# Redesigning a Nanobody Against an Agglutinin Domain-Containing Protein

The target is an agglutinin domain-containing protein from Poaceae, the grass family; the sequence shown may be one domain of it.

Target sequence: DVSEQKQLPTYLAFKGDNGQFLGAKIVEGYNYLEYSQTDIGDPSVLHKIFANKDGVVRIKSNYFDRFWRRSPNWIWADSSDTTHNNLDTLFKVTTGPDFIALQNLGNNNFCKRLTTEGKTSCLNAGIASITVEARMQCYEPVVS

Starting nanobody sequence: EVQLVESGGGLVQAGGSLRLSCVASGIDIGDDQLAWYRQPPGNERDWVATIINDKTYYADSVKGRFTVSRDNAKNTLYLQMNSLEPEDTATYYCWDFDERIWGQGTLVTVSS

The predicted pose of the binder on its target:
């Protein structure tokens, strides 16, 4: 219900332009977020939203129990830092008719699905506009 | 002074087992994200296993054979390696993501 609501639900799963859910995955030892899960019930796709004012959020991977962080363009879920001034963990939410897009405040780029450097369909804050790959559909998963 | 010191490496025949230890000093490893990496001779350092908040994650090549664990009372990270294969031959390093420090490494040689 992203188009009507100023606040996101506390728990979300994100589906990318490739039709797959954004899941937590260790890739070469790092805490990547990869659009590769088909089952919304997979524990890796559960993310917790920590809203600040003005449409800005921190997002925690429930699977890793770590906040999303830009490094330097890949988004890794590896941060325990909740200090107000760490812009790399803060995302501005832009709402479209049937999607959202997330802009990392550290570099002001939108997060998109990206395949490069041997990483397949991983989340990357590397685009200045809301391309198709930057559009996310939100779902409320079952929290058990 | 903060350091990680690995031990337990050695020569072992294929099919054998070893347990590596990584003892931390100068820090409390607590709930840090900790990992094992390995560097085969003449090759780049490869990820082996990670532990975060008591959840464990493994490279495909070691799943079912290796187990990472920690004992916070002893400030120690462990890697239990079973069913060893010659391709497991490498220097094994521990890594603390929160402190951003490496250990010195311990050599494991698996003979066929």

Every structure and every effect on binding described here is computed, taken from a structure prediction model's own judgement of the interface, and none has been measured. Residues are numbered sequentially along each chain.

## 1. Positions 52, 53 and 97

Problem: Three mutations are made in the starting nanobody: I to V at position 52 and N to S at position 53, both in CDR2, and F to L at position 97 in CDR3. I52 packs against the target's F64, N53 hydrogen-bonds to the target's D65, and F97 rests on the target's Y30. How does the interface respond?

Solution: The combination is predicted to be advantageous, and all three mutations are carried forward. V52 still packs on F64, while S53 only grazes Y63 and F64. L97 now lies against D78, and the binder's R100 forms a salt bridge with that same acid. This new pairing of opposite charges may contribute to the gain, but the three mutations cannot be separated.

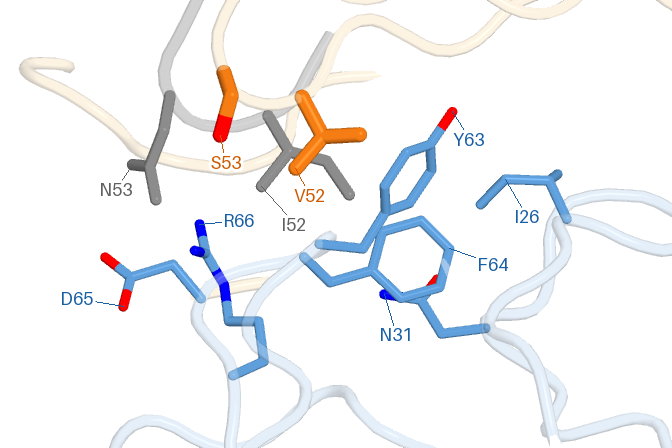
Close-up of I to V at position 52 and N to S at position 53, with the old side chains gray, the new ones orange and target residues including Y63, F64 and D65 blue. Dashes in these pictures mark polar contacts in a single prediction; the text goes by what most predictions agree on, which may be fewer bonds.

## 2. Positions 31, 97 and 100

Problem: The next variant combines D to S at position 31 in CDR1 with L to E at position 97 and R to E at position 100, both in CDR3. In the best design so far, the backbone of D31 hydrogen-bonds to the target's R66, L97 packs on D78, and R100 pairs with D78 while sitting near the like-charged R69. What do two new acids do here?

Solution: They come with a large predicted loss: the variant is severely damaging and is dropped. E97 places a negative charge close to the target's negative D78, E100 finds no lasting partner, and S31 makes only slight contact with R66. Repulsion between like charges at D78 is a likely part of the problem.

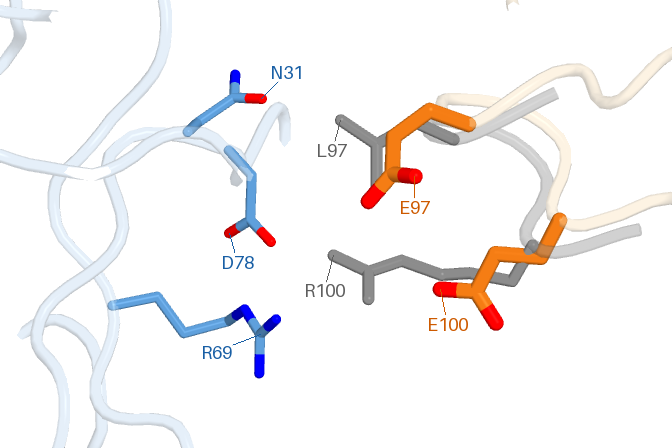
Close-up of L to E at position 97 and R to E at position 100, with the target's N31, R69 and D78.

## 3. Positions 33, 97 and 100

Problem: Now Q becomes L at position 33 in CDR1, while L becomes K at position 97 and R becomes K at position 100 in CDR3. Q33 hydrogen-bonds to the target's N31, L97 packs on D78, and R100 forms the salt bridge with D78. Can two lysines serve beside this acid?

Solution: This variant, too, is predicted to be severely damaging, and the best design so far stands. The model finds no binding arrangement it trusts, so no new contacts can be read. One likely cost is at position 33, where leucine's nonpolar side chain cannot replace glutamine's hydrogen bond.

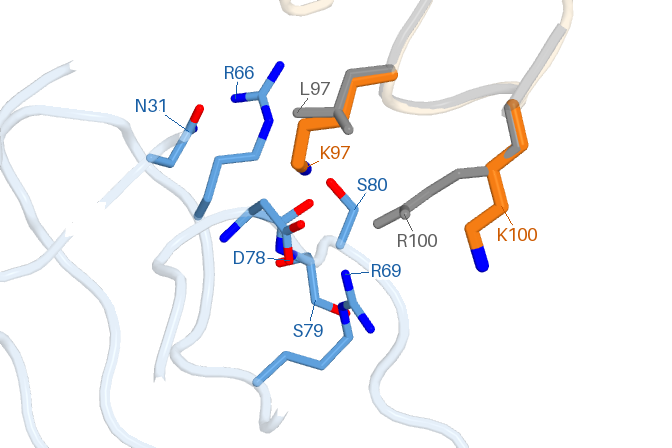
Close-up of L to K at position 97 and R to K at position 100, laid onto the earlier design's pose, with target residues including R69 and D78.

## 4. Positions 31, 52 and 97

Problem: One mutation falls in each binding loop: D to V at position 31, V to Q at position 52 and L to A at position 97. The backbone of D31 bonds to the target's R66, V52 packs on F64, and L97 packs on D78. Does the interface accept this exchange of polar and nonpolar side chains?

Solution: It does not, according to the prediction, which is severely damaging. The variant is set aside, with no dependable pose from which to read contacts. Glutamine is a polar replacement for the side chain that meets the aromatic F64, which probably hurts, though the other two mutations may share the blame.

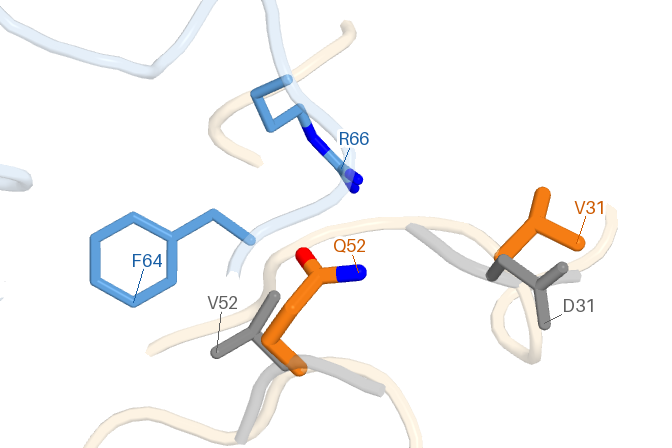
Close-up of V to Q at position 52 and D to V at position 31, laid onto the earlier design's pose, with the target's F64 and R66.

## 5. Position 52

Problem: A single mutation, V to P at position 52, tests the middle of CDR2 alone. V52 packs on the target's F64. Is another nonpolar residue enough?

Solution: Proline is predicted to be severely damaging, and valine stays. The pose becomes too uncertain to describe. Since proline is also nonpolar, its rigid ring, which restricts the backbone, is a more likely culprit than polarity.

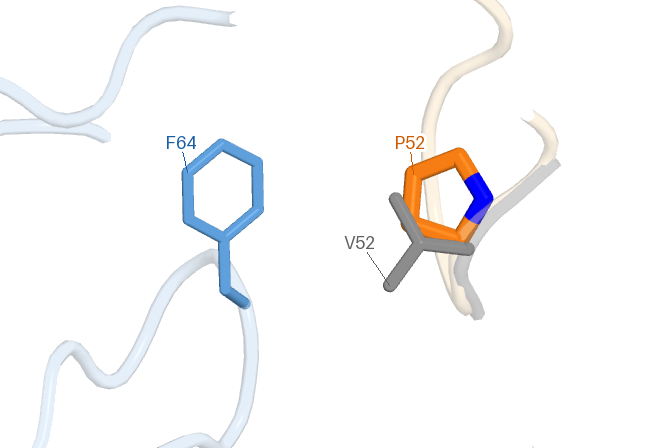
Close-up of V to P at position 52, laid onto the earlier design's pose, with the target's F64.

## 6. Positions 32, 52 and 53

Problem: Three modest mutations come together: D to E at position 32 in CDR1, then V to I at position 52 and S to N at position 53 in CDR2. D32 has only marginal contact with the target's R66, V52 packs on F64, and S53 lightly meets Y63 and F64. Do such close relatives behave alike?

Solution: Despite the similarity, the variant is predicted to be severely damaging and is not kept. No credible pose emerges. Charge is preserved at position 32 and nonpolar character at position 52, so the known contacts do not explain the size of the loss.

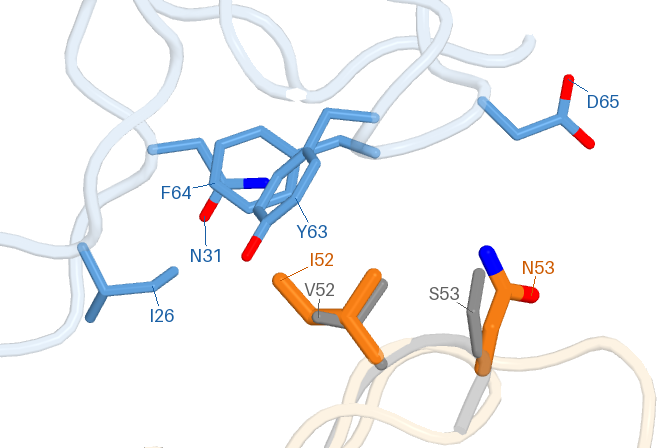
Close-up of V to I at position 52 and S to N at position 53, laid onto the earlier design's pose, with target residues including Y63, F64 and D65.

## 7. Position 52

Problem: V to A at position 52 trims the CDR2 side chain that packs on the target's F64 and changes nothing else. How much does that small nonpolar group matter?

Solution: The trim is predicted to be damaging, so V52 remains. A52 has no lasting contact with the target, and the backbone bond from D31 to R66 disappears as well. A new hydrogen bond from the binder's Y37 to the backbone of G29 does not make up the difference. Alanine is probably too small to fill valine's place against F64.

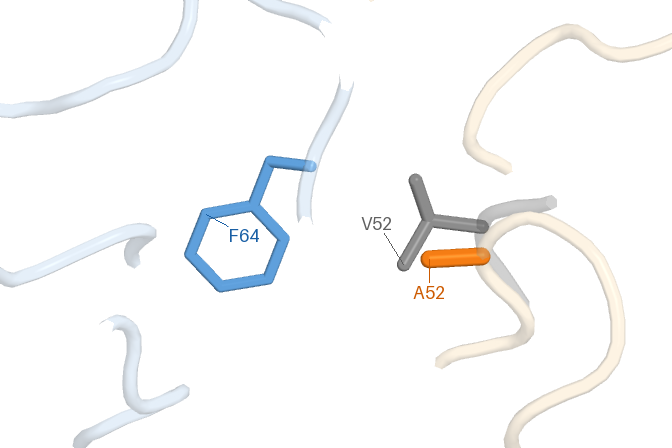
Close-up of V to A at position 52, with the target's F64.

## 8. Position 97

Problem: L to Y at position 97 puts a larger, aromatic side chain with a hydroxyl group into CDR3. L97 packs on the target's D78, next to the salt bridge made by R100. Does the extra reach help?

Solution: The mutation is predicted to be damaging, and leucine is retained. Y97 gains a hydrogen bond to the backbone of the target's G29, but the salt bridge between R100 and D78 is lost. Giving up that charge pairing likely outweighs the new bond.

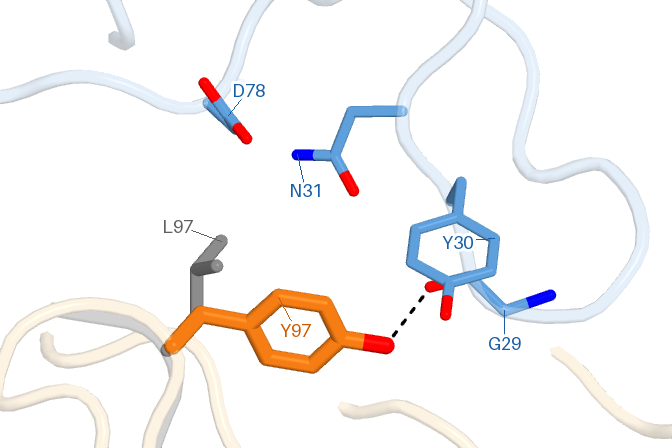
Close-up of L to Y at position 97, with the target's G29, Y30, N31 and D78.

## 9. Positions 57, 97 and 100

Problem: This variant joins Y to K at position 57 in CDR2 with L to P at position 97 and R to Y at position 100 in CDR3. Y57 packs on the target's I26 and Y63 and hydrogen-bonds to Y63. L97 packs on D78, and R100 pairs with D78. What happens when all three change?

Solution: A severely damaging effect is predicted, and none of the mutations is adopted. The model offers no convincing pose. Tyrosine cannot supply the positive charge that R100 offers D78, a probable loss, but K57 and P97 may be equally responsible.

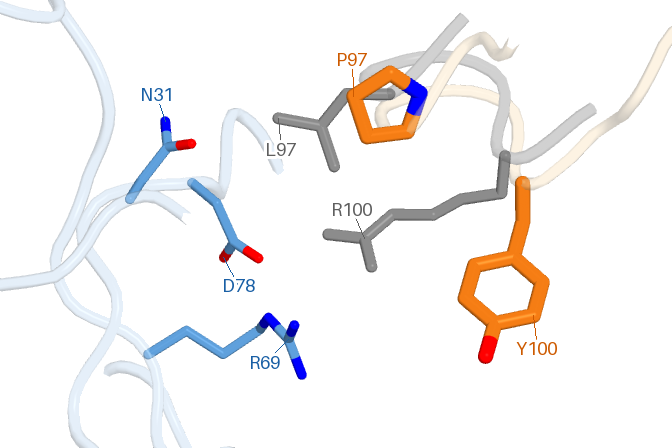
Close-up of R to Y at position 100 and L to P at position 97, laid onto the earlier design's pose, with the target's N31, R69 and D78.

## 10. Positions 31, 32 and 55

Problem: D to G at position 31 and D to S at position 32 alter CDR1, while K to I at position 55 alters CDR2. The backbone of D31 bonds to the target's R66, D32 has slight contact with the same arginine, and K55 packs on Y63. Can these charges be spared?

Solution: Removing them together is predicted to be severely damaging, so all three stay. With no reliable pose, the new contacts remain unknown. Two negative charges near the positive R66 are gone, which plausibly weakens the attraction there, but the effect of I55 cannot be separated.

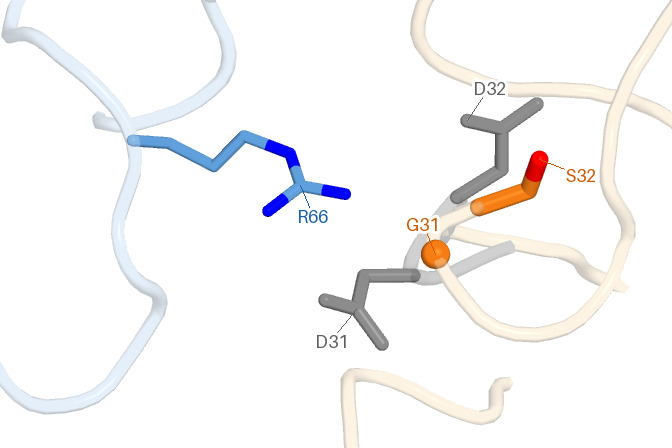
Close-up of D to G at position 31 and D to S at position 32, laid onto the earlier design's pose, with the target's R66.

## 11. Positions 52, 53 and 100

Problem: V to I at position 52 and S to N at position 53 appear again, this time with R to K at position 100. V52 packs on the target's F64, S53 makes light contact with Y63 and F64, and R100 forms the salt bridge with D78. Does lysine stand in for arginine?

Solution: The set is predicted to be damaging and is left behind. I52 keeps its packing on F64, but neither N53 nor K100 holds a lasting contact. The lost pairing with D78 is a likely reason: lysine has the right charge, yet here it does not make the bridge.

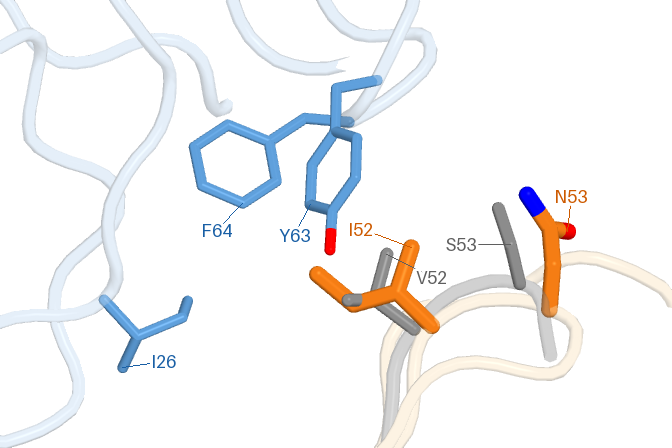
Close-up of V to I at position 52 and S to N at position 53, with the target's I26, Y63 and F64.

## 12. Position 98

Problem: D to G at position 98 removes an entire side chain from CDR3. D98 forms a salt bridge with the target's R66 and a hydrogen bond to S80. What is left without it?

Solution: The loss is predicted to be damaging, and D98 is kept. G98 hardly meets R66, and the backbone bond from D31 to R66 also vanishes, while the binder's T50 newly packs on I26. As this is a single mutation, the result points to the acid itself, whose negative charge suits R66.

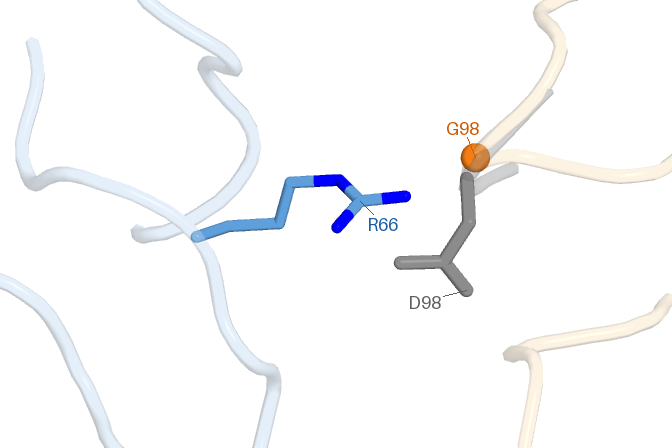
Close-up of D to G at position 98, with the old binder laid onto the new pose and the target's R66.

## 13. Positions 53, 55 and 100

Problem: Two aromatics enter CDR2, S to W at position 53 and K to Y at position 55, along with R to Q at position 100 in CDR3. S53 lightly meets the target's Y63 and F64, K55 packs on Y63, and R100 pairs with D78. Do aromatics suit this aromatic patch?

Solution: Not in this combination: the variant is predicted to be severely damaging and goes no further. Its pose is too doubtful to yield contacts. Glutamine is uncharged and cannot keep the salt bridge to D78, a likely cost, but the bulk added in CDR2 may matter too.

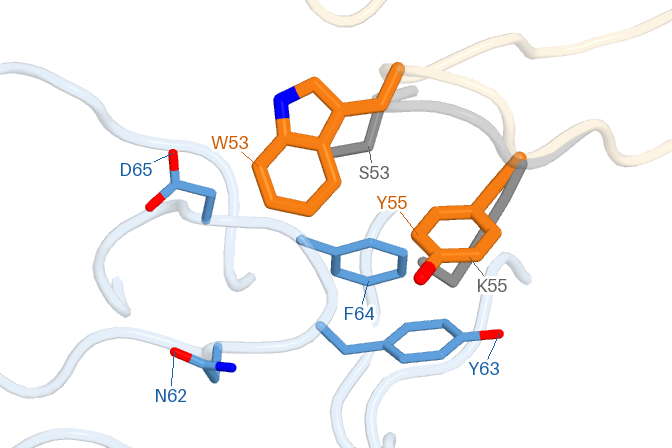
Close-up of S to W at position 53 and K to Y at position 55, laid onto the earlier design's pose, with the target's N62, Y63, F64 and D65.

## 14. Position 57

Problem: Y to H at position 57 exchanges one ring for a smaller one in CDR2. Y57 packs on the target's I26 and Y63 and hydrogen-bonds to Y63. Is the hydroxyl group needed?

Solution: Histidine is predicted to be advantageous and joins the best design so far. H57 still packs on I26 and Y63, though the hydrogen bond to Y63 is gone. The flat ring evidently preserves the packing, but the contacts alone do not explain why the design improves.

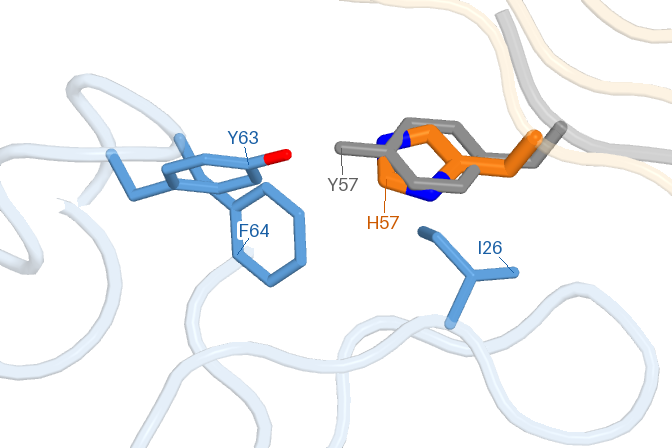
Close-up of Y to H at position 57, with the target's I26, Y63 and F64.

## 15. Positions 32, 97 and 98

Problem: D to L at position 32 in CDR1 is joined by L to F at position 97 and D to N at position 98 in CDR3. D32 lies at the edge of contact with the target's R66, L97 packs on D78, and D98 forms a salt bridge with R66. Can the neutral N98 replace its acidic parent?

Solution: The variant is predicted to be severely damaging, and the best design so far is unchanged. N98 has no lasting contact, F97 only skims G29, and L32 remains marginal to R66. Asparagine lacks the negative charge that pairs with R66, which probably accounts for part of the loss.

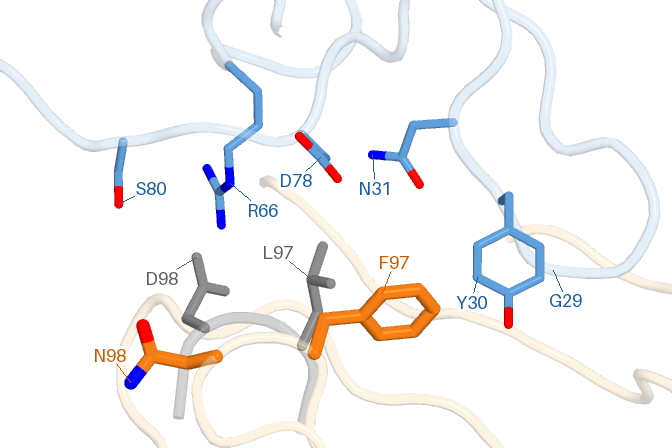
Close-up of L to F at position 97 and D to N at position 98, with target residues including G29, R66 and D78.

## 16. Positions 32, 53 and 57

Problem: D to E at position 32 is combined with two CDR2 mutations, S to N at position 53 and H to F at position 57. D32 has a faint contact with the target's R66, S53 lightly meets Y63, F64, D65 and R66, and H57 packs on I26 and Y63. What does this set do?

Solution: Together the mutations are predicted to be advantageous, and all three are carried forward. N53 hydrogen-bonds to the backbone of the target's N62 and Y63 and packs on F64 and D65. F57 keeps I26 and Y63 and adds F64, K55 regains a bond to the backbone of Y63, and E32 stays marginal. More polar bonds and more aromatic packing plausibly explain the gain, in shares that remain unknown.

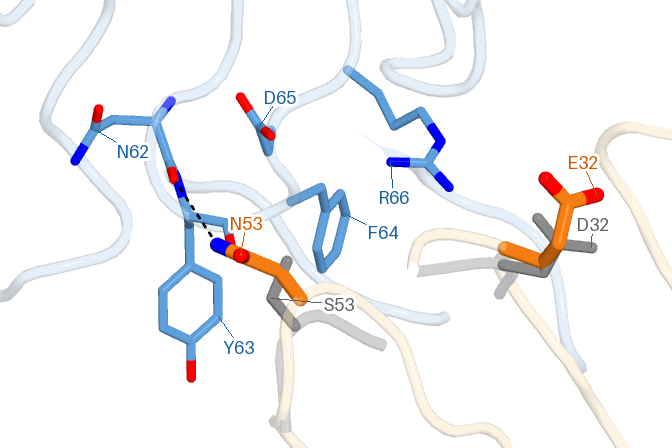
Close-up of S to N at position 53 and D to E at position 32, with the target's N62, Y63, F64, D65 and R66.

## 17. Position 55

Problem: K to R at position 55 keeps the positive charge in CDR2 but changes the group that carries it. K55 packs on the target's Y63 and hydrogen-bonds to its backbone. Are the two residues interchangeable?

Solution: The mutation is predicted to be tolerated, with essentially no change, so the best design so far keeps its lysine. R55 still packs on Y63 but loses the backbone bond, and the R100 salt bridge to D78 disappears. Those losses would suggest a decline, so the contacts do not explain the neutral result.

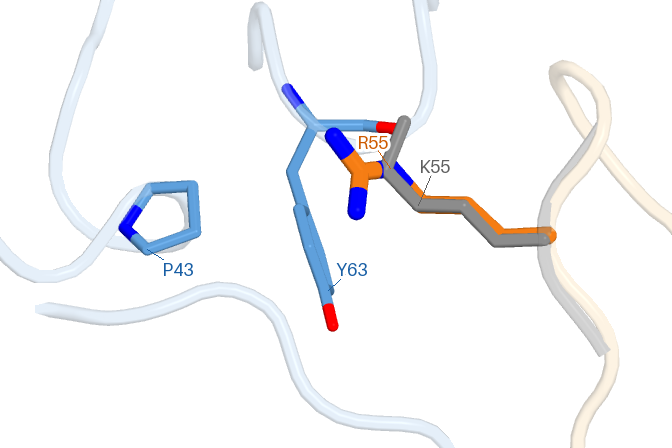
Close-up of K to R at position 55, with the target's P43 and Y63.

## 18. Positions 31, 32 and 53

Problem: D to Y at position 31 and E to W at position 32 bring aromatics into CDR1, and N to I at position 53 makes CDR2 less polar. The backbone of D31 bonds to the target's R66, E32 has little contact with R66, and N53 bonds to the backbone of N62 and Y63 while packing on F64 and D65. Is the trade worthwhile?

Solution: The variant is predicted to be damaging and is not adopted. Y31 hydrogen-bonds to D65 and packs on D65 and R66, keeping its own backbone bond to R66, while W32 adds little. I53 still packs on F64 and D65, but its nonpolar side chain cannot make asparagine's hydrogen bonds, a likely cost that Y31 does not repay.

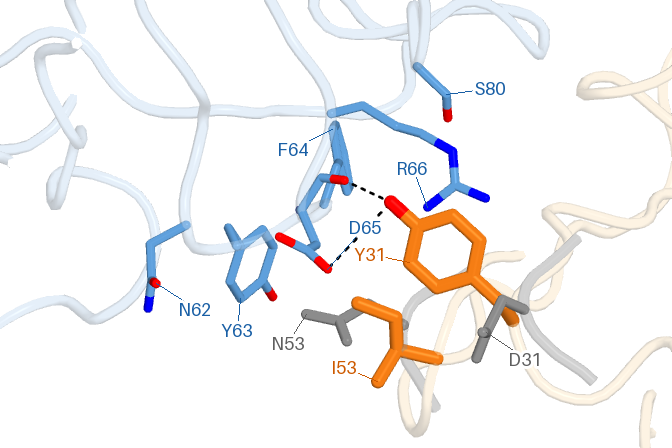
Close-up of N to I at position 53 and D to Y at position 31, with target residues including Y63, D65 and R66.

## The final design

The best design overall is the variant from trial 16. It differs from the start by E32, V52, F57 and L97, with N53 restored, and its predicted improvement over the start is large.

Final nanobody sequence: EVQLVESGGGLVQAGGSLRLSCVASGIDIGDEQLAWYRQPPGNERDWVATIVNDKTFYADSVKGRFTVSRDNAKNTLYLQMNSLEPEDTATYYCWDLDERIWGQGTLVTVSS

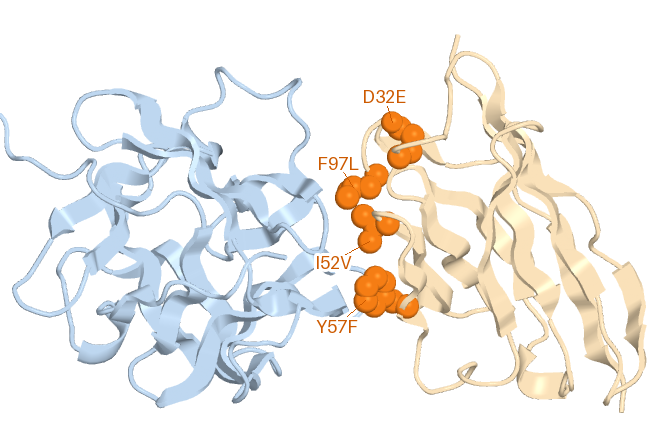
The whole final complex, with the target pale blue, the binder pale orange and the side chains that differ from the start shown as orange spheres.

## What this target wants from a binder

The predictions favor a compact nonpolar residue at position 52 against the target's F64. Valine serves best so far, alanine and proline each fail alone, and isoleucine's losses came only in company. Position 57 favors a flat ring over I26 and Y63: histidine helps alone, and phenylalanine does well within a winning set.

Position 98 wants an acid for R66, as the glycine variant shows by itself. Arginine at position 100 is favored for pairing with D78, although every replacement there was tried alongside other mutations. Leucine at position 97 is the safest neighbor; tyrosine is damaging alone, and the other substitutes failed in groups.

Position 55 accepts either lysine or arginine. At position 53, asparagine can bond to the backbone of N62 and Y63, but it did well only beside F57 and E32, so its value seems to depend on context. Q33, D31 and an acid at position 32 are sensible to keep, with less certainty, since they were never tested alone.

What to avoid, the predictions suggest, is negative charge near D78, loss of the acid facing R66, and a shrunken or rigid residue against F64.